# Reading a minibinder's interface with a Bacteroides sigma factor

The target surface is mostly helical, with leucines, isoleucines and methionines set among charged residues and short loops. It belongs to an ECF-type RNA polymerase sigma factor from Bacteroides, and a 92-residue, four-helix minibinder covers it.

Target sequence: MPHKEDDISYLLSQISEGNSSCFEKMYKRYFKKCYSIALYFVQSTSSAEDVLSDVFLTLWHKRENLKDVKDWDSYLFITTKNHAITFLEKNRQDNLSSIDQIIIEIPGNDLTPEEKLLKKDMEECMQQAIRQLPEKTRIVYCMAKEDHMSYKQISEALDISERTVNTHMTTAIRRLTENLQKYFR

Starting binder: SPDYTGLTFEQRYEQDTERAIRLIARAEGTDDTSNARRIVERILEGFKESMSGPARAFLLAKSVLRFVRDNFGEEAADTILALWLYLWALAD

Modelled complex:
Amino acid sequence: MPHKEDDISYLLSQISEGNSSCFEKMYKRYFKKCYSIALYFVQSTSSAEDVLSDVFLTLWHKRENLKDVKDWDSYLFITTKNHAITFLEKNRQDNLSSIDQIIIEIPGNDLTPEEKLLKKDMEECMQQAIRQLPEKTRIVYCMAKEDHMSYKQISEALDISERTVNTHMTTAIRRLTENLQKYFR
Amino acid sequence: SPDYTGLTFEQRYEQDTERAIRLIARAEGTDDTSNARRIVERILEGFKESMSGPARAFLLAKSVLRFVRDNFGEEAADTILALWLYLWALAD
């Protein structure tokens, strides 16, 4: 039967028996499709290559079960999708570890000369941002932060409601965030 | 009279915390916010601990915000910056 060896059902049957040549034929035939599926989910060429390697290693490892697959295209899609999702789950664990490491590695109170300069530069940036606040908002912010006044004390000193004090503080934080975003690029 | 210092400012802090969690979970490709919540809680814990030293507070913020921006996007980074500023305003 001249074309039976190209039939996917035949290839899967041979692969299930350990025929690595037939596995290579299947790999070459479906590589681009699996890669496109993986890339859709992980959105990085290097991550897609890692997912693809894991997919085909898994297929070879579980090859004895492949002869029972009735819809190969659907099986590959689902298998590739599931491996991509698992990759993303693993990467989420790596994110937590990375954050923890950043926090652990921050120096103690013994600052290098370079770190002291960064501190001074950032303090100057913060003071410039505070100076750009609307006058009443700046006054309220400085009374709260620098003079350590409660909102009640500020309310009484300026003859404004505590709600107005809170509005000024909310405005201050919003504007400071907008100004400092450029610094933290 | 009500304590507006705690009520509205704290409500905004809580809202921004939940917003950061949702943004990070979305960037991680999942509806399950549990990992994103652990990340945000660890960040805020680190920020709080760093506030005893102003240089440490700034250095940590710079490193964390860079990581958040690079991995979760600008909106997540902006939200985390707002949370840092809230904690900075309350320090001391």
């Amino acid at each position: 039967m001249p074309h039976k060896e190209d039939d996917i059902s035949y290839l899967l049957s041979q692969i299930s028996e350990g025929n690595s040549s037939c596995f290579e034929k299947m790999y070459k035939r479906y590589f681009k499709k699996c890669y496109s599926i993986a890339l859709y989910f992980v959105q990085s060429t290097s991550s897609a290559e890692d997912v693809l390697s894991d997919v085909f290693l898994t297929l070879w490892h579980k090859r004895e079960n492949l002869k029972d697959v009735k819809d190969w295209d659907s099986y590959l899609f689902i298998t590739t999708k599931n491996h991509a999702i698992t990759f993303l789950e693993k990467n989420r664990q790596d994110n937590l570890s990375s954050i923890d490491q950043i926090i652990i590695e921050i120096p103690g109170n013994d600052l290098t000369p370079e770190e002291k300069l960064l501190k001074k530069d950032m303090e100057e940036c913060m003071q410039q941002a505070i100076r750009q606040l609307p006058e009443k908002t700046r006054i309220v912010y400085c009374m709260a932060k620098e003079d350590h006044m409660s909102y009640k004390q500020i309310s009484e000193a300026l003859d404004i409601s505590e709600r107005t004090v809170n509005t000024h503080m909310t405005t201050a934080i919003r504007r400071l965030t907008e100004n400092l975003q450029k610094y933290f690029r | 009279s009500p304590d507006y210092t705690g009520l509205t400012f704290e409500q905004r802090y809580e809202q921004d915390t939940e917003r950061a969690i949702r943004l990070i979970a979305r960037a991680e490709g999942t509806d399950d916010t549990s990992n994103a919540r652990r990340i945000v809680e660890r960040i805020l814990e680190g920020f709080k601990e760093s506030m005893s030293g102003p240089a440490r507070a700034f250095l940590l913020a710079k490193s964390v915000l860079r990581f958040v921006r690079d991995n979760f996007g600008e909106e997540a980074a902006d939200t985390i910056l707002a949370l840092w500023l809230y904690l900075w305003a309350l320090a001391d």

Every structure and binding outcome here is predicted by computation, and none is measured. Each step mutates the parent, meaning the best binder so far.

## Along the target's R92–I106 stretch

Step 1. Binder F72 rests against target N95. What does F72→R do?

Prediction: The variant ranks worse. R72 only grazes target R92 and N95, and binder E28 loses its hydrogen bonds to both. Repulsion between the arginines may unsettle this corner.

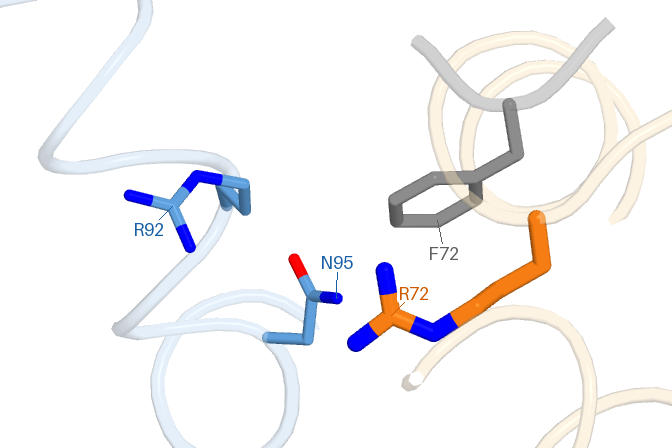
F72→R near R92 and N95, with the old side chain gray, the new one orange and target residues blue. Dashes in these pictures mark polar contacts in a single prediction; a bond that most other predictions lack is treated as absent in the text.

Step 2. Binder E28 hydrogen-bonds to target R92 and N95, while L65 touches target F184. How does E28→W + L65→V fare?

Prediction: It scores below the parent. W28 still meets target R92 and V65 still meets F184, but E28's hydrogen bonds are gone. That loss is a plausible cause, though neither mutation is tested alone.

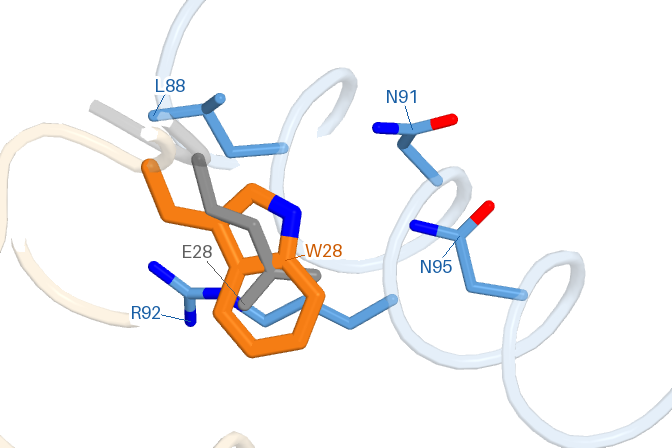
E28→W beside target L88, N91, R92 and N95.

Step 3. Binder R42 lies across target I99 and I103 and forms a salt bridge with D100; binder L60 contacts target I103 and I106. What follows from R42→V + L60→W?

Prediction: The pair ranks far worse, and the binder cannot be placed reliably. Valine cannot form the salt bridge and tryptophan may crowd the site, but there are no dependable contacts to check.

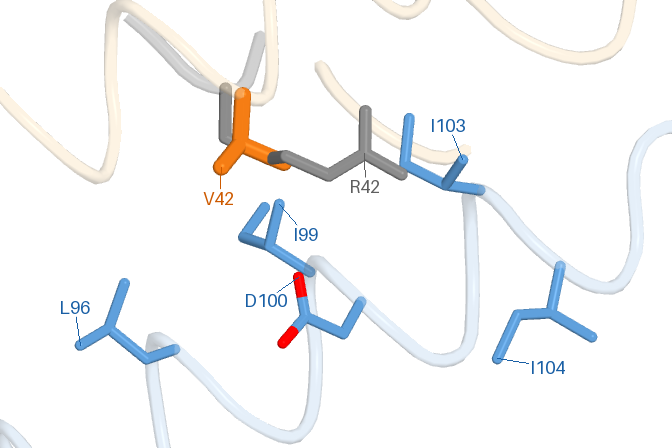
R42→V with target L96, I99, D100, I103 and I104.

## Helix 3 and the surrounding contacts

Step 4. Binder F58, in helix 3, sits on target M122 and E123. What happens with F58→W?

Prediction: Predicted affinity rises, and this variant becomes the parent. W58 spans target M122, M126 and F184, while binder K62 gains contact with M122. The larger ring probably covers this hydrophobic patch more fully.

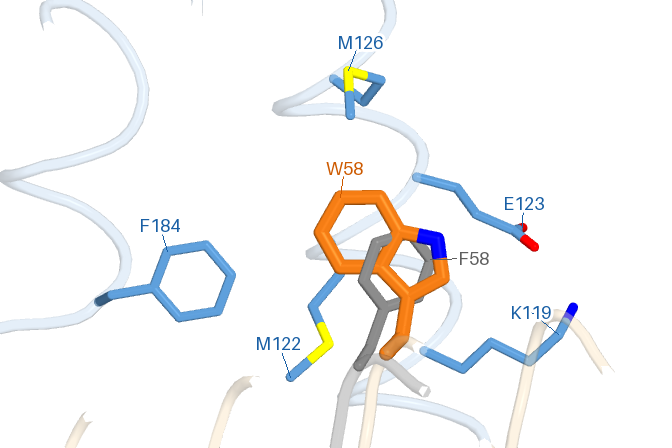
F58→W among target K119, M122, E123, M126 and F184.

Step 5. Binder I43 contacts target I99, and S63 just brushes target I102. Where does I43→Y + S63→R rank?

Prediction: It is inferior by the score. Y43 stays on I99, and R63 meets I102 and forms a salt bridge with target E105. However, binder E28 and N35 lose hydrogen bonds around target R92, which may outweigh the gain.

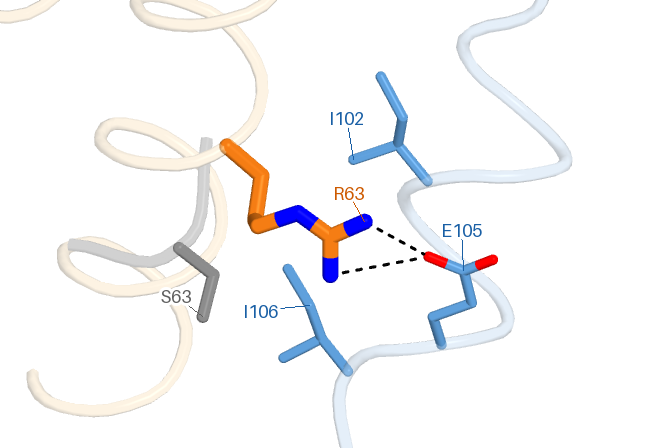
S63→R beside target I102, E105 and I106.

Step 6. Binder W58 covers target M122, M126 and F184. What is the effect of W58→I?

Prediction: Predicted affinity falls sharply. I58 reaches only M122, and binder L59, K62 and L85 each lose a contact. Being hydrophobic seems insufficient here without a ring's reach.

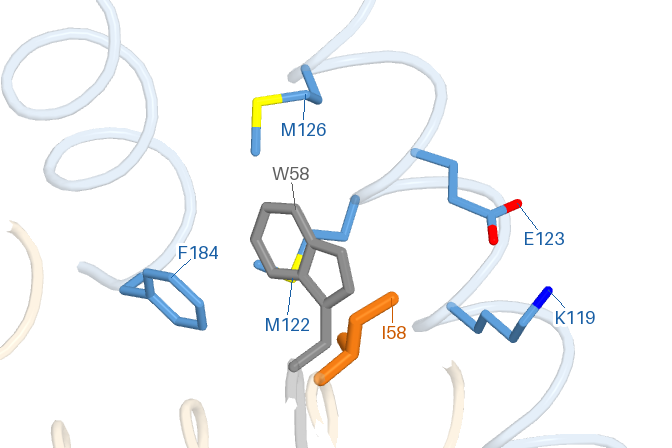
W58→I among target K119, M122, E123, M126 and F184.

Step 7. In the binder's loops, T30 touches target R92 and D92 skims target H148. How about T30→E + D92→Y?

Prediction: This scores far below the parent. E30 gains a salt bridge to R92. Y92 lies against target K145 and makes a backbone hydrogen bond to it, while binder W88 and A91 lose theirs. That exchange may be costly, but the mutations' effects cannot be separated.

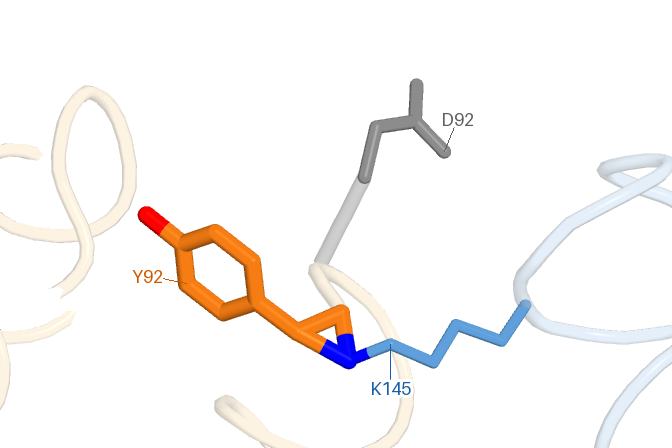
D92→Y at target K145, with the old binder overlaid on the new pose.

Step 8. Binder N35 hydrogen-bonds to the backbone of target R92, and W58 occupies the patch around target M122. What does N35→D + W58→F bring?

Prediction: The combination is computed to be unfavorable. D35 trades the hydrogen bond for a salt bridge with R92. F58 contacts target M122, E123 and M126 but misses F184. Step 4 suggests that the smaller ring contributes to the drop.

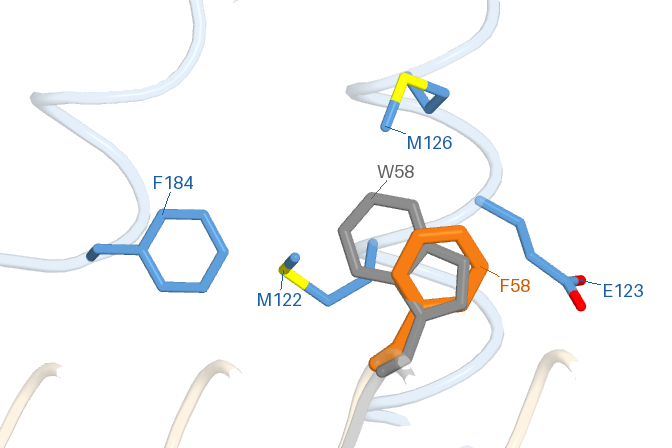
W58→F with target M122, E123, M126 and F184.

## Around target I102 and F184

Step 9. Binder A61 grazes target F184, while F67 nestles among target N95, S98, I99 and I102. How does A61→D + F67→L compare?

Prediction: It ranks far worse, with no trustworthy bound arrangement. A charge beside a hydrophobic patch and the loss of a well-packed ring are both possible causes.

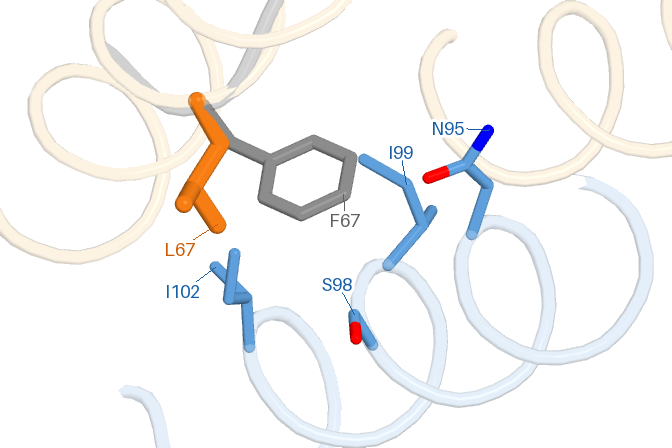
F67→L near target N95, S98, I99 and I102, with the variant overlaid on the parent's pose.

Step 10. What does F67→Q alone do at that same target N95–I102 site?

Prediction: The variant is inferior by the score. The binder shifts, with Q67 touching target I102 and I103 and hydrogen-bonding to the I103 backbone. Binder E28 leaves target R92 and N95, suggesting that the ring helps hold the binder in register.

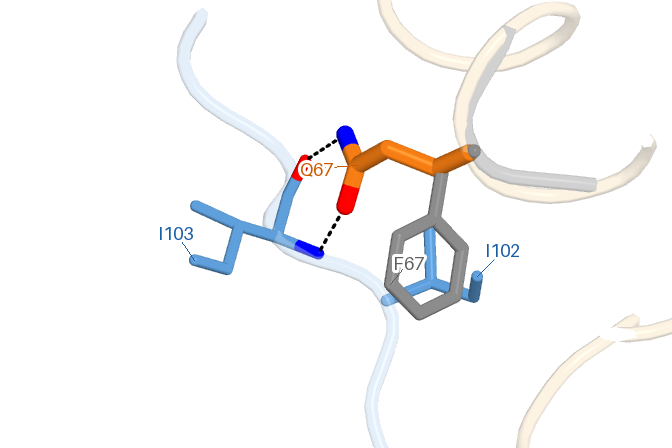
F67→Q beside target I102 and I103, with the old binder overlaid on the new pose.

Step 11. Binder L81, in helix 4, fits against target T177, L180, Q181 and F184. What comes of L81→N?

Prediction: The mutation is computed to be strongly unfavorable. N81 makes only glancing contacts, and binder W58 loses target M126 amid other rearrangements. A polar amide probably suits this largely nonpolar site poorly.

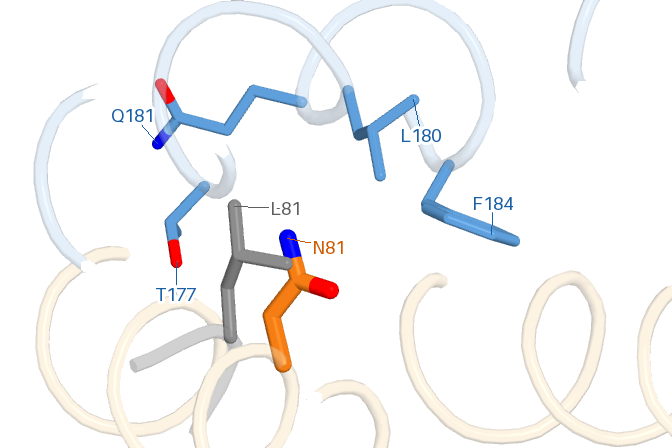
L81→N facing target T177, L180, Q181 and F184.

Step 12. Binder A61 and S63 scarcely reach target F184 and I102, respectively. How does A61→L + S63→R fare?

Prediction: It ranks better, and both mutations are carried forward. L61 presses against F184, and R63 lies along target I106. The longer side chains may fill unused space. Since R63 also appears in the lower-ranked step 5, its own contribution is uncertain.

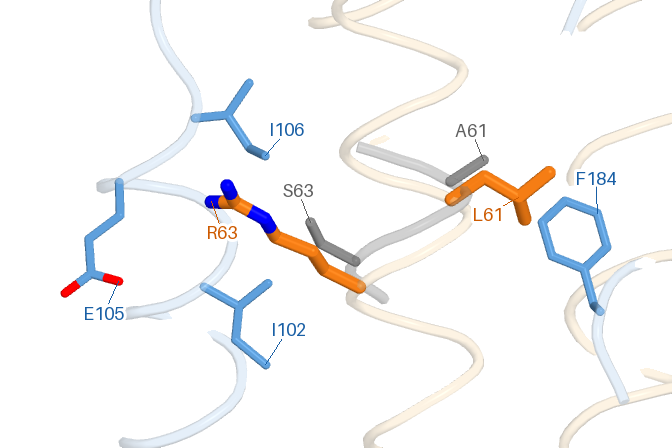
A61→L + S63→R with target I102, E105, I106 and F184.

## The rim and the target's M122 patch

Step 13. Binder R12 leans on target T170, while binder loop residue G53 has no consistent partner. What does R12→A + G53→N do?

Prediction: The pair is superior by the score and becomes the parent. A12 hardly reaches T170, and N53 hydrogen-bonds to the backbone of target G108. Binder R56 gains a hydrogen bond to the backbone of target I106. Securing this loop may explain the gain, though neither mutation is isolated.

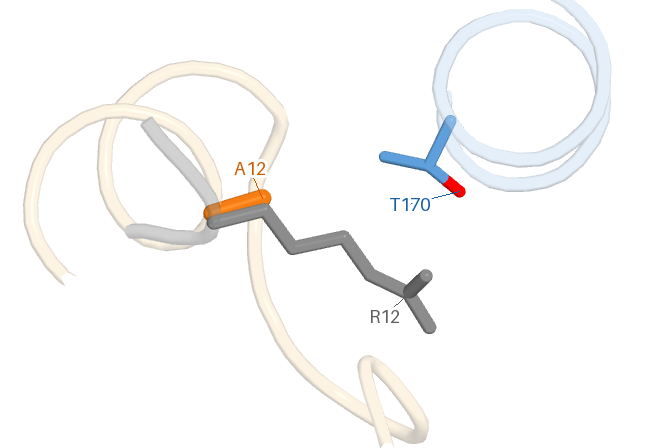
R12→A beside target T170.

Step 14. Binder K62 lies against target L118, M122 and F184. Where does K62→F land?

Prediction: It scores about level, so the parent stays. F62 touches the same residues, suggesting that lysine's hydrocarbon stem already serves. New contacts near the binder's N-terminus bring no evident advantage.

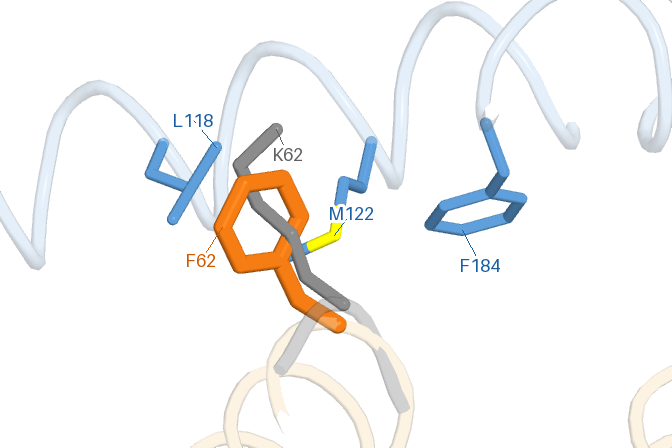
K62→F among target L118, M122 and F184.

Step 15. Binder E74 lightly brushes target R185. What is the effect of E74→R?

Prediction: Predicted affinity is essentially unchanged, and the parent is kept. R74 also just skims R185, probably too loosely for charge to matter.

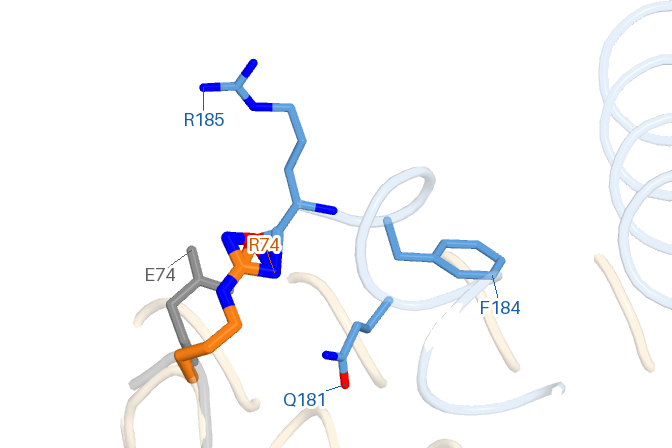
E74→R near target Q181, F184 and R185.

## The interface as a whole

The best design comes from step 13 and carries R12→A + G53→N + F58→W + A61→L + S63→R. It ranks far better than the start, and its interface is predicted with confidence.

Final binder: SPDYTGLTFEQAYEQDTERAIRLIARAEGTDDTSNARRIVERILEGFKESMSNPARAWLLLKRVLRFVRDNFGEEAADTILALWLYLWALAD

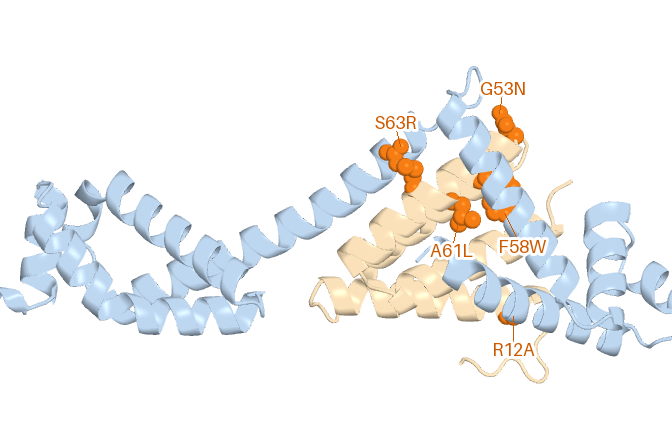
The final complex, with the target pale blue, the binder pale orange and side chains that differ from the start as orange spheres.

The predictions favor three hydrophobic anchors on the binder: tryptophan at 58 over target M122 and M126, phenylalanine at 67 against target I99 and I102, and leucine at 81 beside target L180 and F184. Binder F72 is also preferred to arginine, whereas positions 62 and 74 tolerate the replacements tried.

With less certainty, paired mutations support binder L61 with R63, and A12 with N53, whose amide reaches the target's loop backbone. They also argue for keeping binder R42 and L60 together.

The changes to avoid, by these predictions, are shrinking position 58, making 67 or 81 polar, and disturbing the hydrogen bonds to target R92, N95 and K145, even in exchange for a new salt bridge.